The target was a phage tail assembly chaperone from Pseudomonas.

Target sequence: MVARPSLNISLISALTVSTAEASARKAEAIERAWRSKMLESTQWLVIRDNEEMDMGEGTTLSAEQFKELLAYRQGLRDWPSTADFPNAEYRPVEPGWLEPVLQEHK

Starting nanobody, numbered sequentially along the chain: QVQLVESGGGLVRPGGSLRLSCAASGSISSFFLMGWYRQAPGKQRELVARIFSDGNTNYADSVKGRFTISRDNAKNAVYLQMNSLKPEDTAVYYCNAFYLYPVPKDYWGQGTQVTVSS

Here is the predicted structure of the unmutated complex.
């Protein structure tokens, strides 16, 4: 039977902290990448709404939906500065209508 | 809490002009979007003009070339210059400010009546 290695309590504490730090850095990178993707993938909606207003034929998004979009995009811009970053459970909440619209655009 | 108070409405003959003012109780530099809406009796409220924090503007087709929205951050005010007024412009005009912090929220004024009549 192989004897269990005797681990120093200070070494265990140091390993635990190093693992937690590595996990936090990975989570930060994932959340920054996700944020950037969402900002990029929603930009066309802002551009379209402005173009539709300039053309005078009405907009595809309602005024309320457009405001929800602006609020969501601002939440995305601010995400790395919030106290809950990088915990994905606390991402800015997207409007319920957004996902179907993005899928149809693909 | 932000309060918006409209003024400058009134009775005017067709072809006349009015300037609406919207005074805010707080700094307007933190709003991303401000605008003017109008509601005529029996109709839905409609967007007339909007102005973004960067100064970009949009207008409803029915008012393009006649109305101009502007903002003055130092005075915490938004304006609607209305020229070449028509009877169809008769409505209650509402100032709106879209605030993002701490929670996204619309702020609305009480409305000011504009009546265009011979």

All structures and binding effects here were predicted from computer models of the interface, and none was measured.

## Step 1: Leu33 and Phe52

Leu33Ser in the binder's CDR1, together with Phe52Tyr in CDR2, gave what was predicted to be a worse binder than the starting design, the first reference. Serine removed most of a hydrophobic side chain, while tyrosine added a hydroxyl to an aromatic ring. Neither design could be placed on the target with confidence, so there were no reliable contacts to explain the difference. The starting design remained the reference.

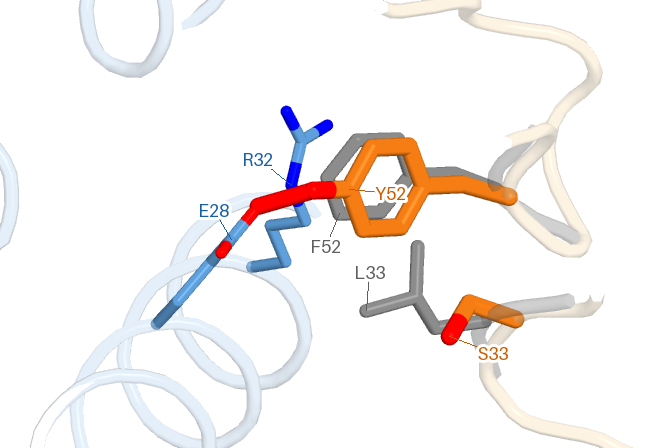
Leu33Ser and Phe52Tyr with target Glu28 and Arg32, the old binder laid onto the new pose, with old side chains gray, new ones orange and target residues blue. Each close-up shows one of several predicted models, with close polar atoms joined by dashes; only those that persist from model to model count as bonds in the text.

## Step 2: Tyr59 and Leu100

For the variant with Tyr59Phe in CDR2 and Leu100Phe in CDR3, predicted affinity declined. One substitution took away a hydroxyl, and the other replaced a branched aliphatic side chain with a larger, flat ring. The binding mode was still uncertain, so the decline could not be traced to either. Both were dropped.

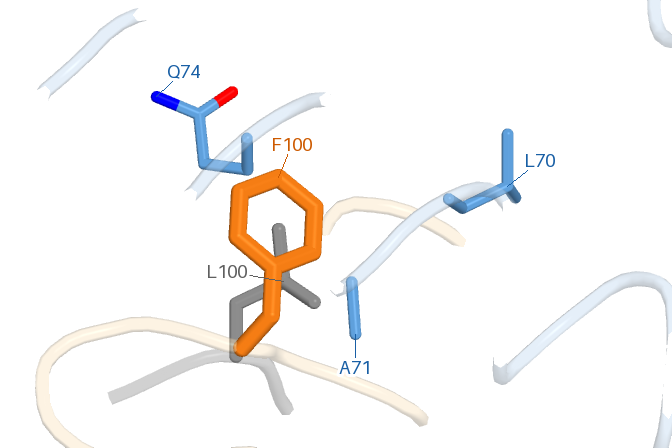
Leu100Phe with target Leu70, Ala71 and Gln74.

## Step 3: Asn96

When the binder took on Asn96Asp, at the base of CDR3, the result was an improvement in predicted binding. A credible pose now emerged, in which Asp96 formed a salt bridge with target Lys67. Aspartate is about the same size as asparagine but carries a negative charge, so it plausibly gave the lysine a complementary partner without demanding more room. This variant became the reference.

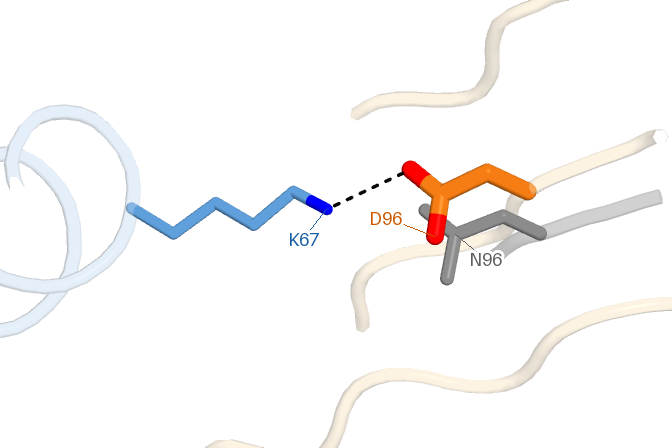
Asn96Asp with target Lys67.

## Step 4: Tyr101 and Pro104

Consider Tyr101Ser and Pro104Val, both in CDR3. Relative to the reference, they raised the predicted affinity. Tyr101 had rested against target Gln74 and hydrogen-bonded to both Gln74 and Asp78, whereas Ser101 made no lasting contact. Val104 lay against target Ala71, just as the proline had.

The contacts alone did not explain the gain, since some were lost. Replacing the rigid proline or the bulky tyrosine may have let the loop sit more comfortably, but neither substitution was tested alone. Both were carried forward.

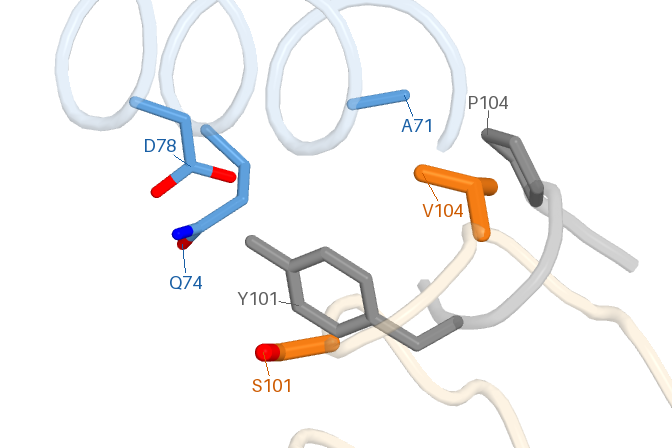
Tyr101Ser and Pro104Val with target Ala71, Gln74 and Asp78.

## Step 5: Leu33 and Asp106

Leu33Phe in CDR1 with Asp106Ala in CDR3 made a far worse binder, by prediction. In the reference, Leu33 only grazed target Leu70, while Asp106 lay against target Lys67 and formed a salt bridge with it. The variant had no dependable pose. Alanine could not replace that charge pairing, which made it a likely cause, although the larger ring at position 33 might also have crowded the interface. Neither substitution was kept.

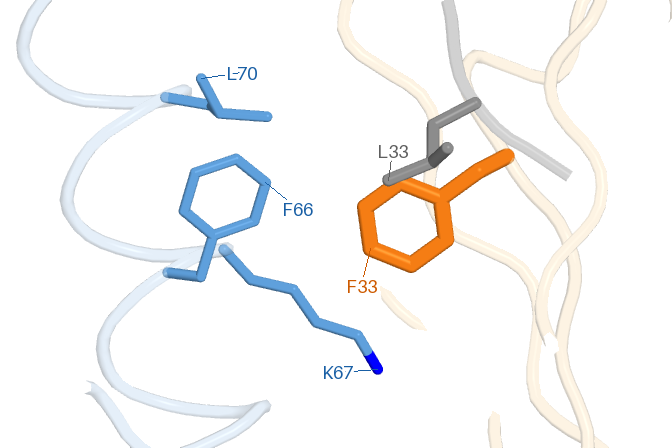
Leu33Phe with target Phe66, Lys67 and Leu70.

## Step 6: Tyr59 and Leu100

For the Tyr59Arg and Leu100Phe variant, the computed affinity fell. Binder position 59 just brushed target Met53, whether it held tyrosine or arginine. The clearer change was in CDR3, where Leu100 had nestled against target Leu70, Ala71 and Gln74. Phe100 kept Ala71 and Gln74 but lost Leu70.

This suggested that a flat ring fitted that patch of helix less well than a branched side chain, though the new charge at position 59 could have contributed. The reference stood.

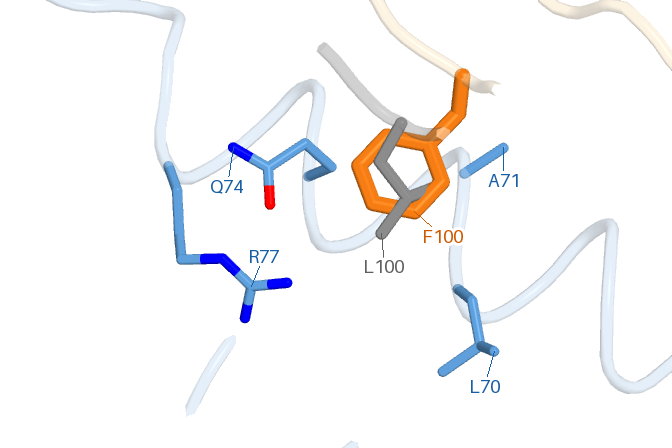
Leu100Phe with target Leu70, Ala71, Gln74 and Arg77.

## Step 7: Phe32 and Phe52

Giving the binder Phe32Ser in CDR1 and Phe52Glu in CDR2 led to a loss of predicted binding. Phe32 had covered target Leu70, and Phe52 had leaned on target Phe66. Ser32 made no persistent contact, and Glu52 only skimmed target Asn50.

Binder Leu33 picked up a contact with Phe66, but this apparently did not compensate. Small polar or charged side chains are poor covers for hydrophobic surface, which offered a reasonable explanation for the pair's result. Both phenylalanines were retained.

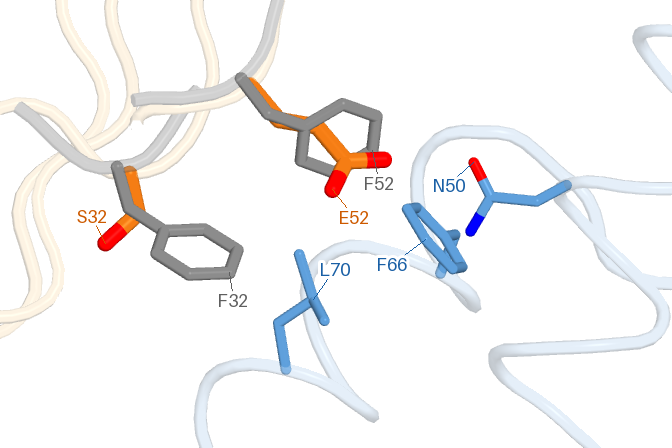
Phe32Ser and Phe52Glu with target Asn50, Phe66 and Leu70.

## Step 8: Phe98

Next came Phe98Glu in CDR3. Against the reference, predicted affinity was sharply lowered. Phe98 had been in contact with target Lys67 and Leu70, and with glutamate there the binder could no longer be placed reliably.

An acid near a lysine might look attractive, but lysine also has a long hydrocarbon stem that a ring can lie along. Binder Asp96 and Asp106 already paired with its charged tip, so glutamate probably added crowded negative charge while giving up hydrophobic contact. This single substitution pointed directly to the importance of Phe98, which stayed.

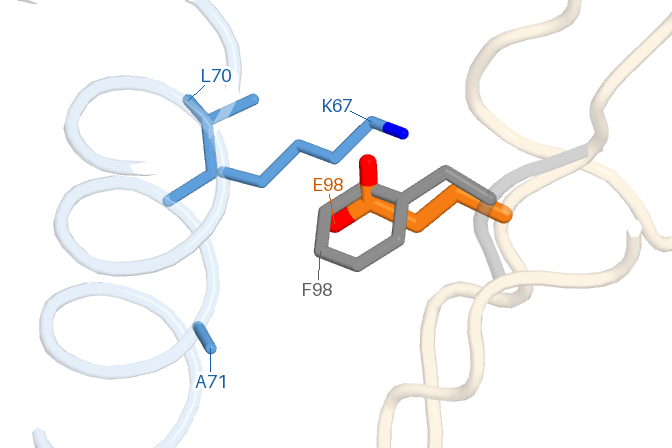
Phe98Glu with target Lys67, Leu70 and Ala71, the variant laid onto the earlier design's pose.

## Step 9: Asp96 and Leu100

Asp96Ile with Leu100Asn was predicted to be a much worse binder. Asp96 had supplied a salt bridge to target Lys67, and Leu100 had fitted against target Leu70, Ala71 and Gln74. The variant yielded no trustworthy pose. It put a hydrophobic side chain where a charge had been paired and a polar one against a largely nonpolar patch. Either mismatch could have been responsible, and both substitutions were discarded.

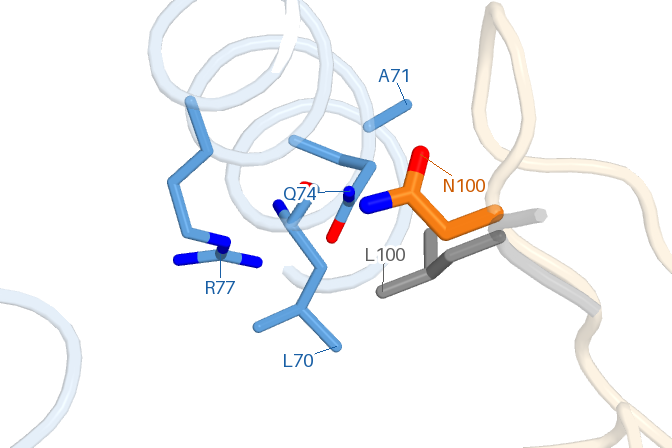
Leu100Asn with target Leu70, Ala71, Gln74 and Arg77, the variant laid onto the earlier design's pose.

## Step 10: Asp96

For the Asp96Asn variant, which restored the original residue, predicted affinity held about steady. The salt bridge to target Lys67 became a hydrogen bond, so the lysine still had a polar partner.

This qualified step 3, where aspartate had been the better of the two. With Ser101 and Val104 now in the loop, the charge at position 96 seemed to matter less, a reminder that a substitution's value can depend on the surrounding sequence. The reference kept Asp96.

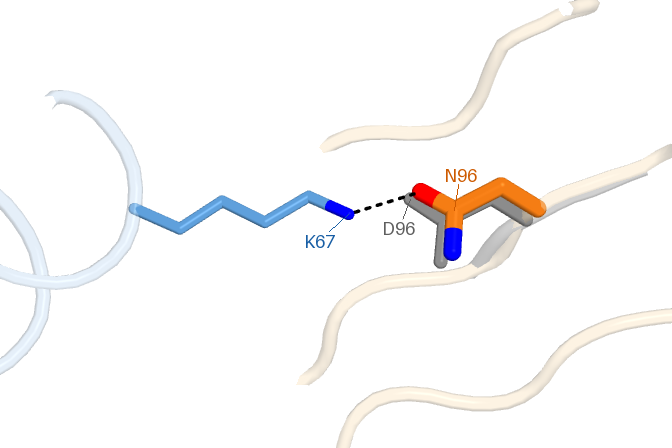
Asp96Asn with target Lys67.

## Step 11: Phe32 and Arg50

When the binder took on Phe32Met in CDR1 and Arg50Val in CDR2, the result was a large loss of predicted binding. Phe32 had lain against target Leu70. Arg50 had done double duty, forming a salt bridge with target Asp49 while resting against Phe66. No convincing pose remained in the variant.

Methionine preserved hydrophobic character, whereas valine had neither the reach nor the charge of arginine. That made position 50 the stronger suspect, without isolating it. The reference was unchanged.

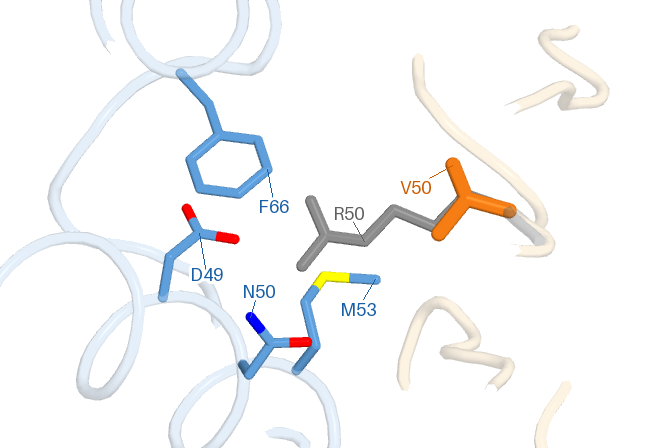
Arg50Val with target Asp49, Asn50, Met53 and Phe66, the variant laid onto the earlier design's pose.

## Step 12: Leu33 and Asp106

Consider Leu33Asn together with Asp106Glu. Relative to the reference, the modelled affinity was greatly lowered. Leu33 had touched target Leu70 only lightly, and Asp106 had been salt-bridged to Lys67. The variant's placement was too uncertain to show new contacts.

Glutamate kept the charge, so charge at position 106 was not enough to preserve binding in this pair. Its extra length may have spoiled the geometry with Lys67 or brought it nearer target Glu64. Alternatively, Leu33 may have helped shape the binder's own loops, since every variant that replaced it fared worse. Neither substitution was kept.

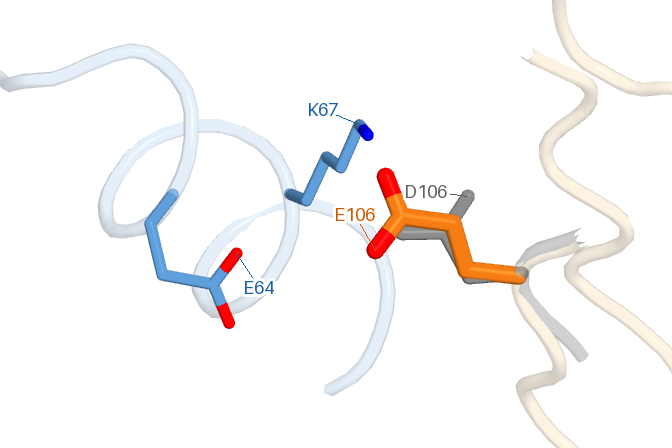
Asp106Glu with target Glu64 and Lys67, the variant laid onto the earlier design's pose.

## Step 13: Arg50 and Tyr59

Arg50His with Tyr59Leu, both in CDR2, was computed to be a far worse binder. The reference had Arg50 engaging target Asp49 and Phe66, and Tyr59 in marginal contact with Met53. The variant could not be positioned with any assurance. Histidine is shorter than arginine and mostly uncharged at neutral pH, so it was unlikely to reproduce the salt bridge. This agreed with step 11, although a second substitution again shared the possible blame. Both were dropped.

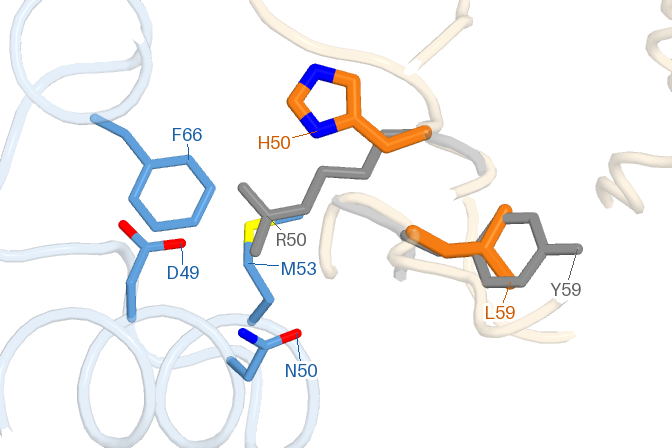
Arg50His and Tyr59Leu with target Asp49, Asn50, Met53 and Phe66, the variant laid onto the earlier design's pose.

## Step 14: Leu100

For the Leu100Tyr variant, predicted affinity declined. Like phenylalanine in step 6, tyrosine reached target Ala71 and Gln74 but not Leu70. Binder Phe98 also lost its contact with Leu70, while framework Lys64 gained one with target Asp54.

Because this substitution came alone, it was the clearest evidence for leucine over an aromatic ring here. The larger side chain seemed to shift the binder and loosen its hold around Leu70. Leu100 stayed.

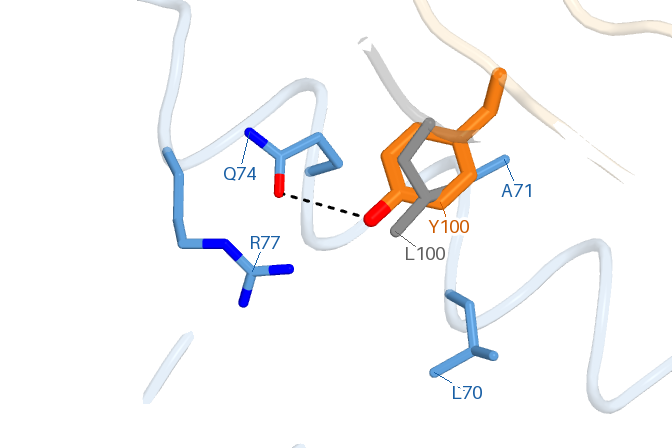
Leu100Tyr with target Leu70, Ala71, Gln74 and Arg77.

## Step 15: Phe31 and Tyr99

Introducing Phe31Ile in CDR1 and Tyr99Arg in CDR3 brought an improvement in predicted binding. Neither position made a sustained contact with the target before or after, so direct interactions did not account for it. Each sat beside a contacting binder residue, Phe32 for one and Phe98 and Leu100 for the other, so an effect on loop shape was possible but unproven. The pair entered the reference together.

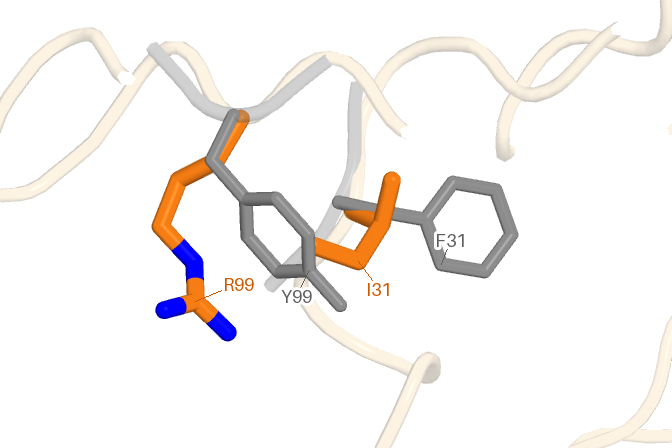
Phe31Ile and Tyr99Arg, with no target residue close enough to be drawn.

## Step 16: Asn58 and Leu100

Take Asn58Met in CDR2 with Leu100Tyr in CDR3. Compared with the reference, predicted affinity was lowered by a wide margin. Asn58 had rested against target Met53 and hydrogen-bonded to Asp54, while Leu100 now contacted Leu70 and Gln74. The variant had no reliable pose.

Methionine's side chain could not donate that hydrogen bond, and tyrosine had already been unfavorable in step 14. The steeper fall suggested an added cost at position 58, though the reference had also changed in between. Neither substitution was kept.

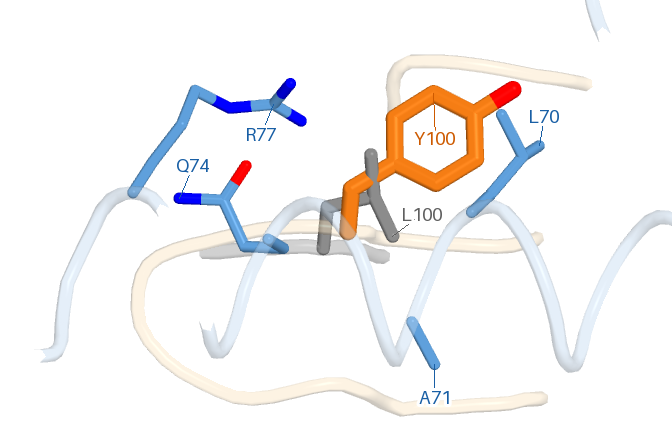
Leu100Tyr with target Leu70, Ala71, Gln74 and Arg77, the variant laid onto the earlier design's pose.

## What the predictions favored

The best design overall was the reference from step 15, carrying Phe31Ile, Asn96Asp, Tyr99Arg, Tyr101Ser and Pro104Val. It was predicted to bind far better than the starting design, with a moderately confident interface.

Final sequence: QVQLVESGGGLVRPGGSLRLSCAASGSISSIFLMGWYRQAPGKQRELVARIFSDGNTNYADSVKGRFTISRDNAKNAVYLQMNSLKPEDTAVYYCDAFRLSPVVKDYWGQGTQVTVSS

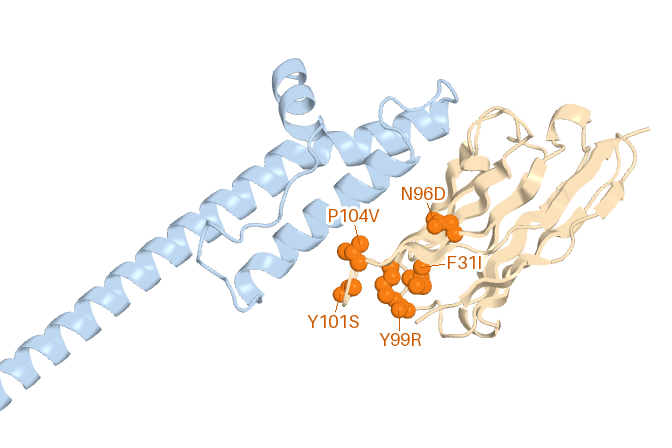
The whole final complex, with the target pale blue, the binder pale orange and the side chains that differ from the start as orange spheres.

The target presented a mostly helical site. Around its Phe66, Leu70 and Ala71, the predictions favored hydrophobic cover from binder Phe32, Phe52, Phe98, Leu100 and Val104. Target Lys67 was best served by Phe98 alongside short polar partners: aspartate or asparagine at binder position 96, and aspartate at 106, despite the like charge of nearby target Glu64.

On the site's other side, the predictions favored a long, positive Arg50 reaching target Asp49, and a hydrogen-bond donor, Asn58, facing target Asp54. Binder Asn56 also hydrogen-bonded to target Asn50. The framework contributed too, with Tyr37 against target Ala63, Leu47 against Met53, Asp61 against Gly56, and Lys64 bonding to the backbone of Met53 and Asp54, though none of these was varied.

The best-supported things to avoid were an acid at binder position 98 and an aromatic ring at 100. Paired substitutions also argued, less directly, against shortening Arg50, replacing Leu33, Asn58 or Asp106, and making positions 32, 52 or 100 polar. Overall, the predictions favored snug hydrophobic contact around target Leu70 and Phe66, flanked by well-placed partners for Lys67 and Asp49.